User: The site on this DUF3310 domain-containing protein mixes oily and aromatic side chains with charged and polar ones. How does a minibinder cover such a surface when polar groups must give up water to be buried?

The target: MSVGDLSIGEYIKFSDRDNKQRYGQVLNVYQDVFYLKYVAVVKVDGIGTIKIDDNYDFISVPRPTSKEVEKTLDDKVNHPSHYQGRKGIDVIEFLYQQLTFEEFKGFMKGNMIKYPVRAGRKDNELADIKKARDYADRLIEKLEVEGNGI

The starting binder: SLHRRRVVARILRIIDRAMRQLLPPDASRAQEDDFIDDLQSLADAVLAADGVRLTPGRRRRLRAQIESLVRNR

Here is the predicted structure of the unmutated complex.
Amino acid sequence: MSVGDLSIGEYIKFSDRDNKQRYGQVLNVYQDVFYLKYVAVVKVDGIGTIKIDDNYDFISVPRPTSKEVEKTLDDKVNHPSHYQGRKGIDVIEFLYQQLTFEEFKGFMKGNMIKYPVRAGRKDNELADIKKARDYADRLIEKLEVEGNGI
Amino acid sequence: SLHRRRVVARILRIIDRAMRQLLPPDASRAQEDDFIDDLQSLADAVLAADGVRLTPGRRRRLRAQIESLVRNR
Repeated sequence: MSVGDLSIGEYIKFSDRDNKQRYGQVLNVYQDVFYLKYVAVVKVDGIGTIKIDDNYDFISVPRPTSKEVEKTLDDKVNHPSHYQGRKGIDVIEFLYQQLTFEEFKGFMKGNMIKYPVRAGRKDNELADIKKARDYADRLIEKLEVEGNGI
Repeated sequence: SLHRRRVVARILRIIDRAMRQLLPPDASRAQEDDFIDDLQSLADAVLAADGVRLTPGRRRRLRAQIESLVRNR
């Protein structure tokens, strides 16, 4: 089964890059003109939006129950607030959805540079360094998810 | 140029969506200021990726437009 055969709204079960089983709902399917292959944009509860291609192991499944989804999130369910939608929308995940990956990388890299350069020139040097670290960590997550070794 | 205008229009559409989805209606002035800075960083990243440079005057005008959208929401 190819990613190009998926429909918007369809549910899949797939192995992420850490070999963990995930459920996701297909938000979009498009052809990547640089790699001439189909990409599915998939919403994964508790994680965010992941882009998958035919290098991923996936199957089409019926809509999973809350219990089935919860089972895949065991290590993340008790992590405070960051993984529950009731606390609001994650800004970085929003930007990942709205921007091309090149634009997203530019945004994240720009902020990784901005905050160390700014540290000590304005208030809260520690906070600025922590922001730089957070942007780097979050970009690493997306670089790993994109799976681009080219 | 037409390309510049298209990129700026896309930026403003993304900003409008971000504001509606991410900014609480009761956000404090400080929260608005931080959000405006983030929206400027977003605009800068999109402009750079699409090969658009704004004059300082155009960039100030875009910043002012972003501020107005946030303050008058």

Reply: It begins with two helices against the site. On the first, binder R17, A18, Q21 and L22 gather around target F94, while binder R10 forms a salt bridge with target E103. On the second, binder L42 rests against target L95, L99 and F107. Every structure and binding effect here is computed rather than measured.

User: After Q31E and Q40D, how well does this binder bind?

Reply: Probably about as well as before, by prediction. Neither position, both on the second helix, holds a steady target contact as an amide or as an acid. Hydrogen bonds appear from binder D38 to target Y135 and from binder S41 to target N111, without an evident benefit. The starting binder remains the best design so far.

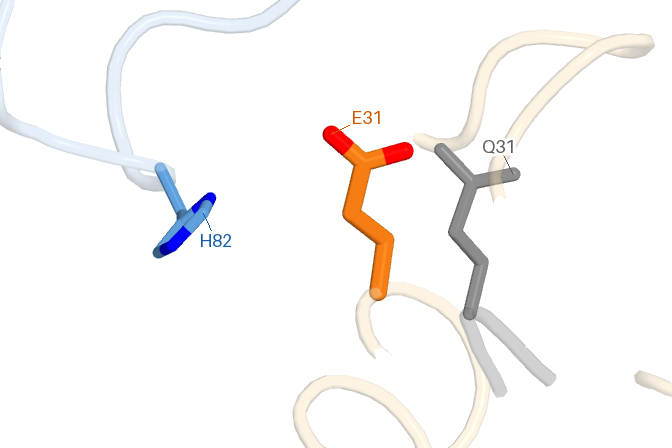
Q31E is shown near target H82, with the old side chain gray, the new one orange and target residues blue. Each close-up shows one of several predicted models, with close polar atoms joined by dashes; the discussion ignores those that don't recur across predictions.

User: Estimate whether R10P improves, impairs or maintains binding.

Reply: It likely impairs predicted binding severely. Binder R10 gives up its salt bridge with target E103, and the variant cannot be placed reliably on the target. Proline also lacks the backbone hydrogen that a helix uses, so damage to the first helix may add to the lost pairing. R10 stays.

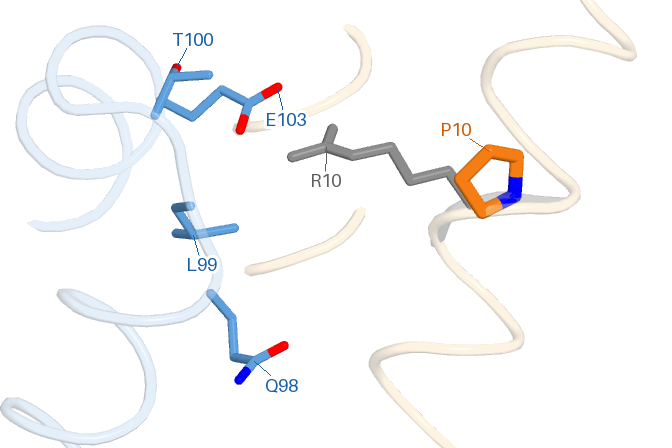
R10P is laid onto the earlier pose beside target Q98, L99, T100 and E103.

User: True or false: D34E with D50N makes this a weaker binder.

Reply: False, it is predicted to become stronger. On the second helix, D34 has no lasting contact, whereas the longer E34 reaches target R118 for a salt bridge. Binder D50 puts a negative charge near target E103, whereas neutral N50 hydrogen-bonds to it. Added attraction and relieved repulsion are both plausible causes, but the edits arrive together. Both are carried forward.

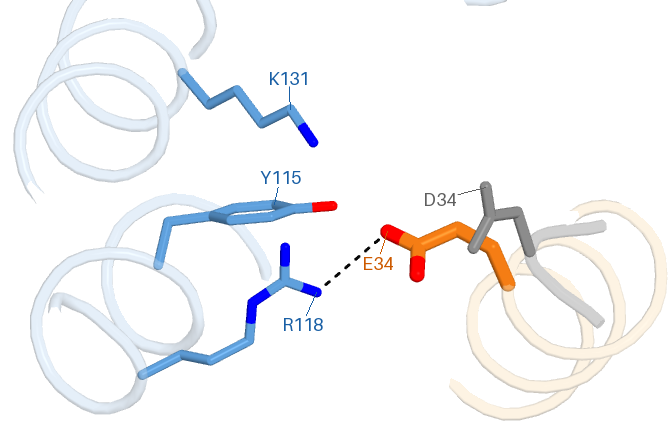
D34E is shown with target Y115, R118 and K131.

User: What would you anticipate from adding H3Y?

Reply: Essentially no change in predicted binding. Neither histidine nor tyrosine engages the target steadily from this early position in the first helix. The bridge from binder E34 to target R118 drops out with no apparent cost. H3Y is not kept.

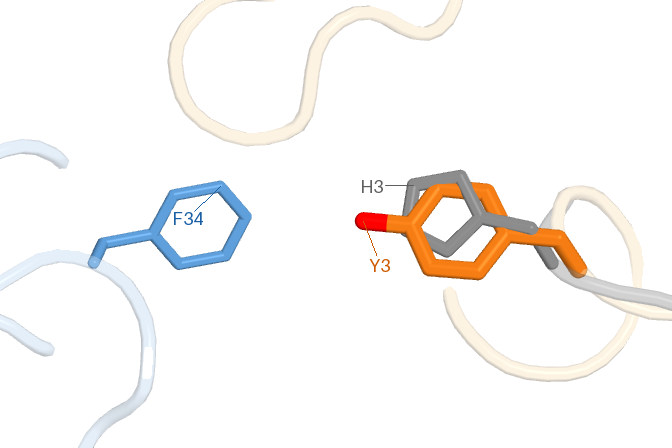
H3Y appears near target F34, with the old binder laid onto the new pose.

User: How well does it bind after V8I?

Reply: About as well as before, the prediction suggests. Isoleucine adds a carbon on the first helix but, like valine, finds no steady partner on the target. Elsewhere, binder I14 meets target Q98 and binder E34 loses its bridge to target R118. The design keeps V8.

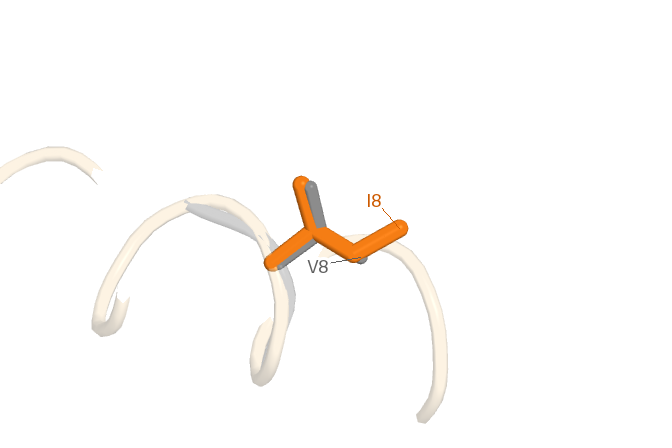
V8I is shown with the old binder laid onto the new pose and no target residue close enough to draw.

User: Is A49Y likely to improve, impair or maintain binding?

Reply: It is predicted to impair it. A49, on the second helix, lies against target E103. Tyrosine spreads across target E102, E103 and G106, but the binder shifts and its E34 loses the bridge to target R118. The ring may be too bulky for the original fit, so touching more of the target need not help. A49 stays.

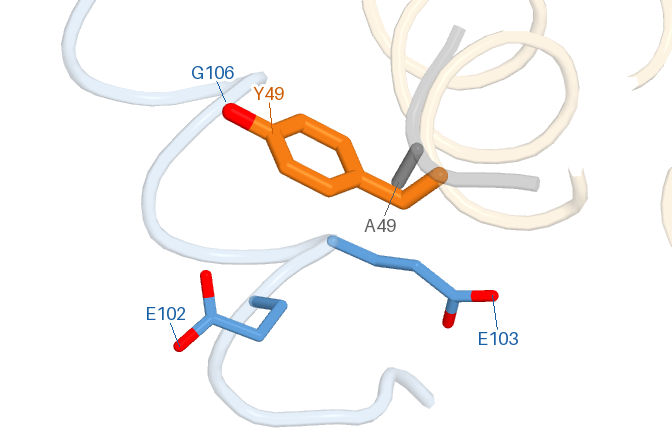
A49Y is shown with target E102, E103 and G106.

User: True or false: D38W weakens the binder.

Reply: False; its predicted binding barely shifts. D38, on the second helix, forms a salt bridge with target K114 in the best design so far. Tryptophan instead leans on target F34, V91, L95 and F107. Meanwhile, binder E34, S41 and A45 lose their contacts with target R118, F107 and G106, respectively. The new hydrophobic contact may be offset by those losses, and the edit is set aside.

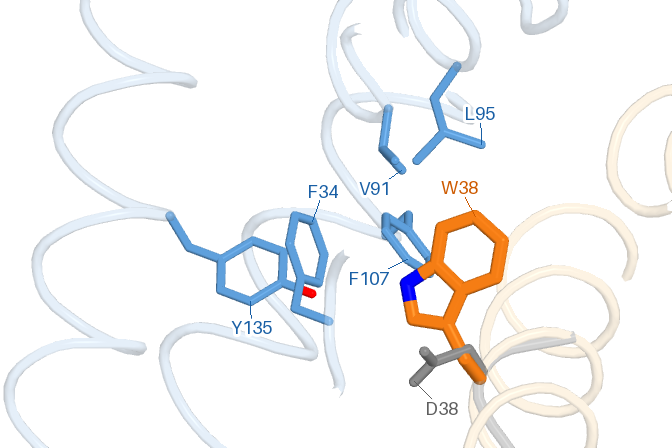
D38W appears among target F34, V91, L95, F107 and Y135, with the old binder laid onto the new pose.

User: What outcome would you expect from E34Q?

Reply: Essentially no change in computed binding. Glutamine keeps the length of binder E34 but removes its charge, trading the salt bridge with target R118 for glancing contact with target K114, Y115 and R118. This suggests that the bridge matters little, and hints that D50N accounts for more of the earlier gain. E34 is retained.

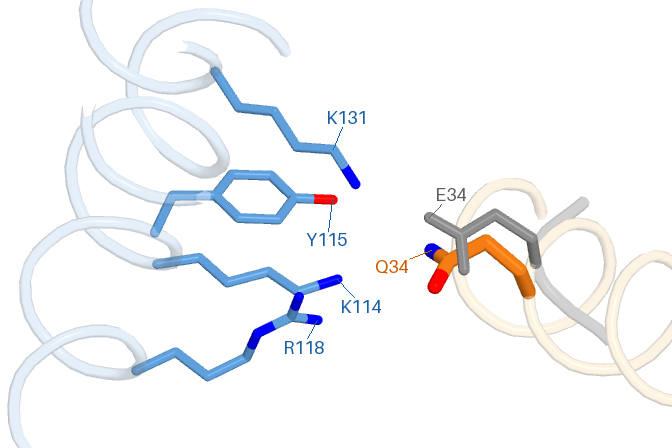
E34Q is shown with target K114, Y115, R118 and K131.

User: After D38T, how well does this binder bind?

Reply: Probably better than before, according to the prediction. Binder position 38 exchanges its salt bridge with target K114 for contact with target F107, and binder E34 loses its bridge to target R118. Threonine is compact, uncharged and carries a methyl group, which may suit the edge of an aromatic patch better than a water-loving carboxylate or a bulky tryptophan. D38T joins D34E and D50N in the best design so far.

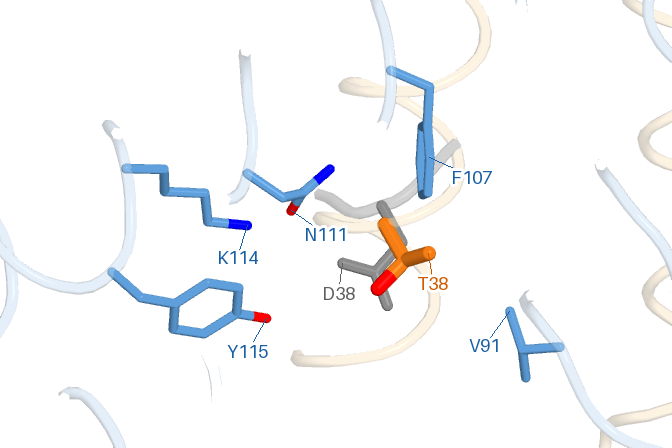
D38T is shown with target V91, F107, N111, K114 and Y115.

User: Estimate whether A49G improves, impairs or maintains binding.

Reply: It likely maintains predicted binding. Removing the methyl group of binder A49 ends its contact with target E103, while binder I14 picks up target F94. Taken with A49Y, this suggests that the position tolerates losing volume better than gaining a large ring. The design keeps alanine.

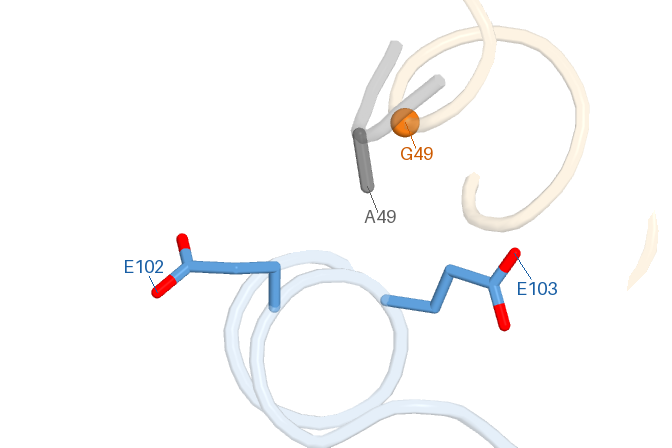
A49G is shown with target E102 and E103.

User: True or false: R17P makes it a weaker binder.

Reply: True, it is predicted to become weaker. R17, on the first helix, lies along target F94 and hydrogen-bonds to target Q98. Proline still touches F94, as binder I14 now does, but the hydrogen bond is gone. Either that loss or proline's strain on the helix could be responsible. R17 stays.

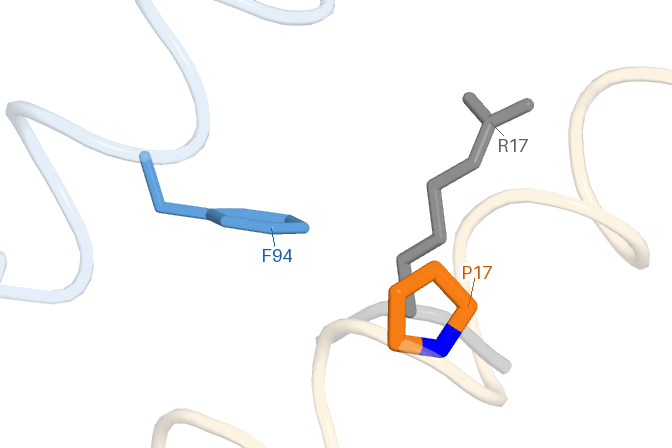
R17P appears beside target F94, with the old binder laid onto the new pose.

User: What would you anticipate with L42R?

Reply: A steep decline in predicted binding. Binder L42 nestles among target L95, L99 and F107, and with arginine there is no dependable bound arrangement. A charge in that oily patch would probably shed water without finding a compensating partner. The edit is dropped.

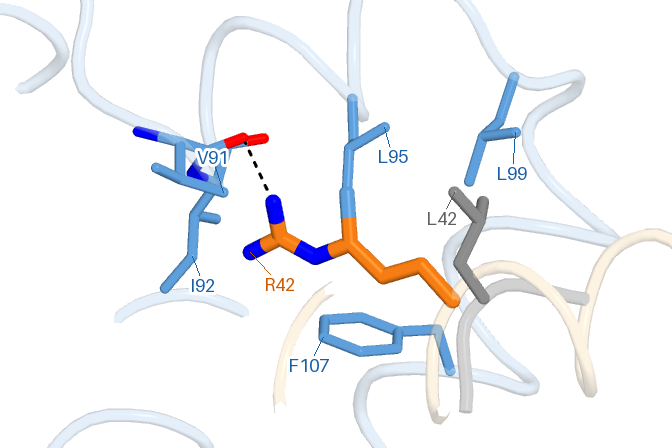
L42R is shown with target V91, I92, L95, L99 and F107.

User: How well does it bind after R4Q and T38S together?

Reply: Far less well, the prediction indicates. Position 4, on the first helix, has no steady target contact with either side chain. Serine lacks the methyl group of binder T38 and only grazes target F107, and binder R17 loses its contact with target F94. The missing methyl is a plausible cause, but R4Q cannot be excluded. Neither edit is kept.

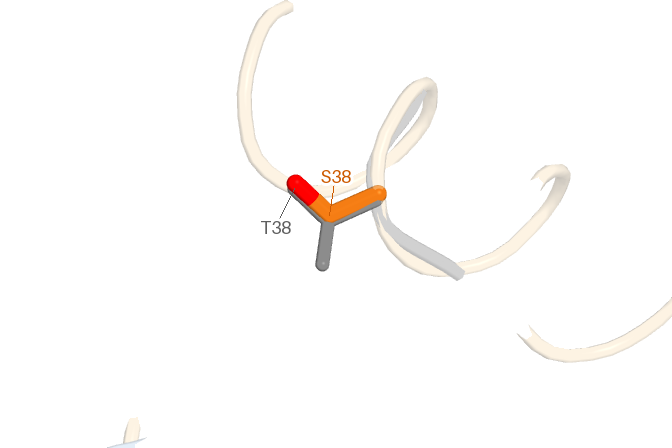
T38S is shown with the old binder laid onto the new pose and no target residue close enough to draw.

User: Should R17Q improve, impair or maintain binding?

Reply: It is expected to maintain it. Glutamine preserves the contact with target F94 and loses the hydrogen bond to target Q98. Proline loses the same bond and fares worse, so its penalty more likely comes from the backbone. The best design so far still has R17.

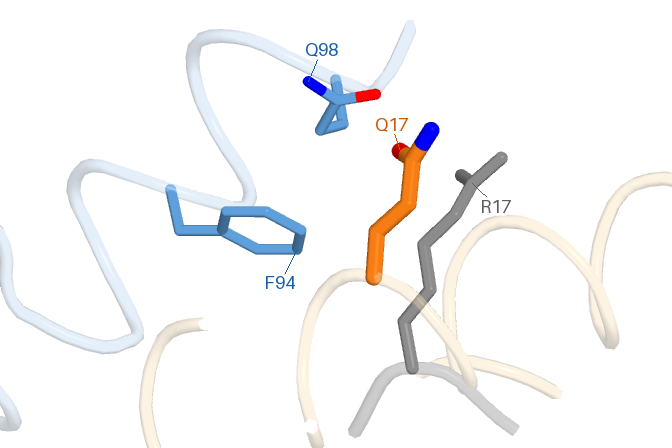
R17Q is shown with target F94 and Q98.

User: True or false: L42M weakens the binder.

Reply: False, its modelled binding becomes stronger. Methionine touches target L95, L99 and F107 just as leucine does, and binder I14 gains contact with target Q98. The unchanged partners at position 42 do not explain the gain, though a flexible, unbranched chain may settle among them more snugly. L42M is carried forward.

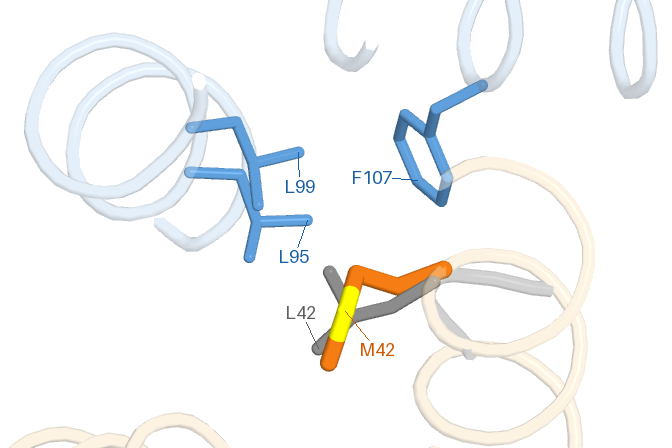
L42M appears with target L95, L99 and F107, the old binder laid onto the new pose.

User: What outcome would you anticipate from R5E?

Reply: Essentially no change in predicted binding. The edit reverses a charge on the first helix, but neither side chain has a lasting contact with the target. R5 stays.

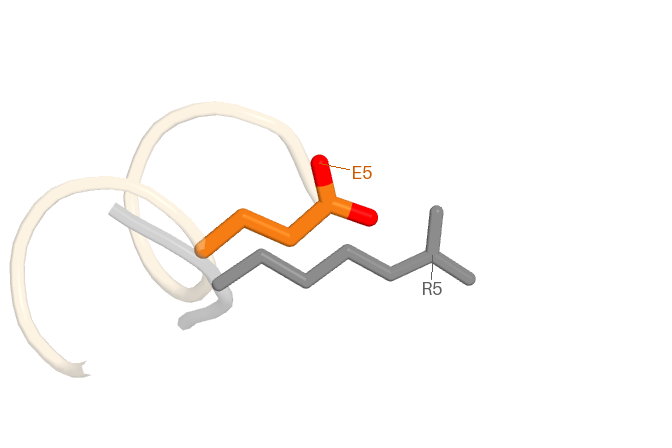
R5E is shown with no target residue close enough to draw.

User: After M42I and A45S, how well does this binder bind?

Reply: Probably far less well, by prediction. On the second helix, I42 keeps target L95 and F107 but no longer reaches target L99, while S45 keeps F107 but loses target G106. The binder shifts, and its R10 hydrogen-bonds to the backbone of target Q98. Isoleucine's branch near the backbone may fit poorly, or serine's hydroxyl may be unwelcome beside the aromatic ring; this variant cannot separate them. Both edits are dropped.

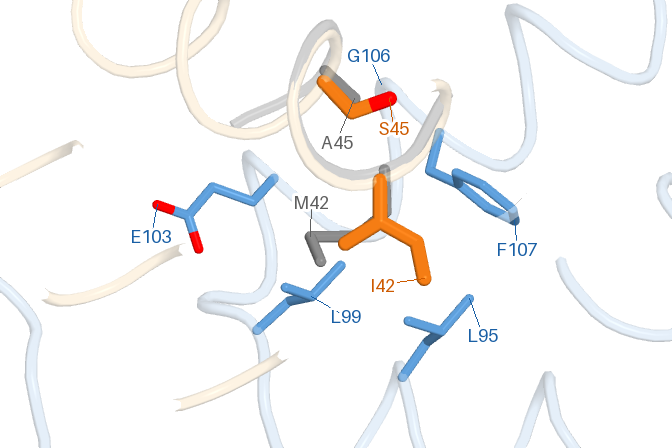
M42I and A45S appear with target L95, L99, E103, G106 and F107, the old binder laid onto the new pose.

User: Which design comes out best overall?

Reply: The one carrying D34E, D38T, L42M and D50N. It is predicted to bind far better than the start, with a confidently modelled interface.

Its sequence: SLHRRRVVARILRIIDRAMRQLLPPDASRAQEDEFIDTLQSMADAVLAANGVRLTPGRRRRLRAQIESLVRNR

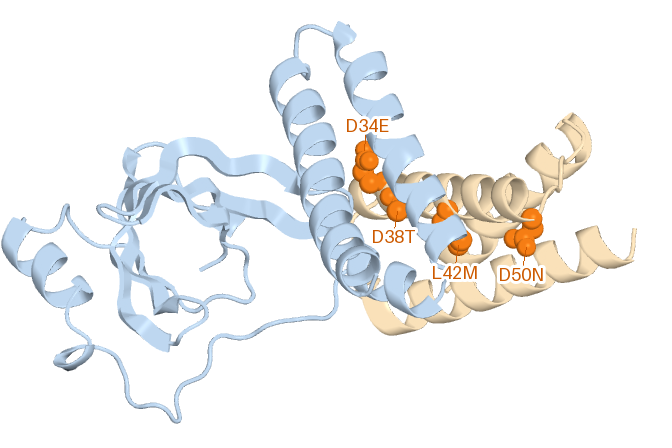
The final complex shows the target in pale blue and the binder in pale orange, with side chains that differ from the start as orange spheres.

User: What does this target want from a binder?

Reply: The predictions favor well-fitted, uncharged side chains over target L95, L99 and F107. That means flexible methionine at binder position 42 and compact threonine at 38, alongside small A45 and S41, which also hydrogen-bonds to target N111. On the first helix, binder R17, A18, Q21 and L22 cover target F94, with glutamine serving about equally at 17.

Around target E103, they favor positive R10 and a neutral hydrogen-bond donor at binder position 50, with a small side chain at 49. The salt bridges to target K114 and R118 appear dispensable.

They disfavor proline at binder positions 10 and 17, arginine at 42 and a bulky ring at 49. Serine at 38 or 45 and isoleucine at 42 also warrant caution, although each appears only alongside another edit.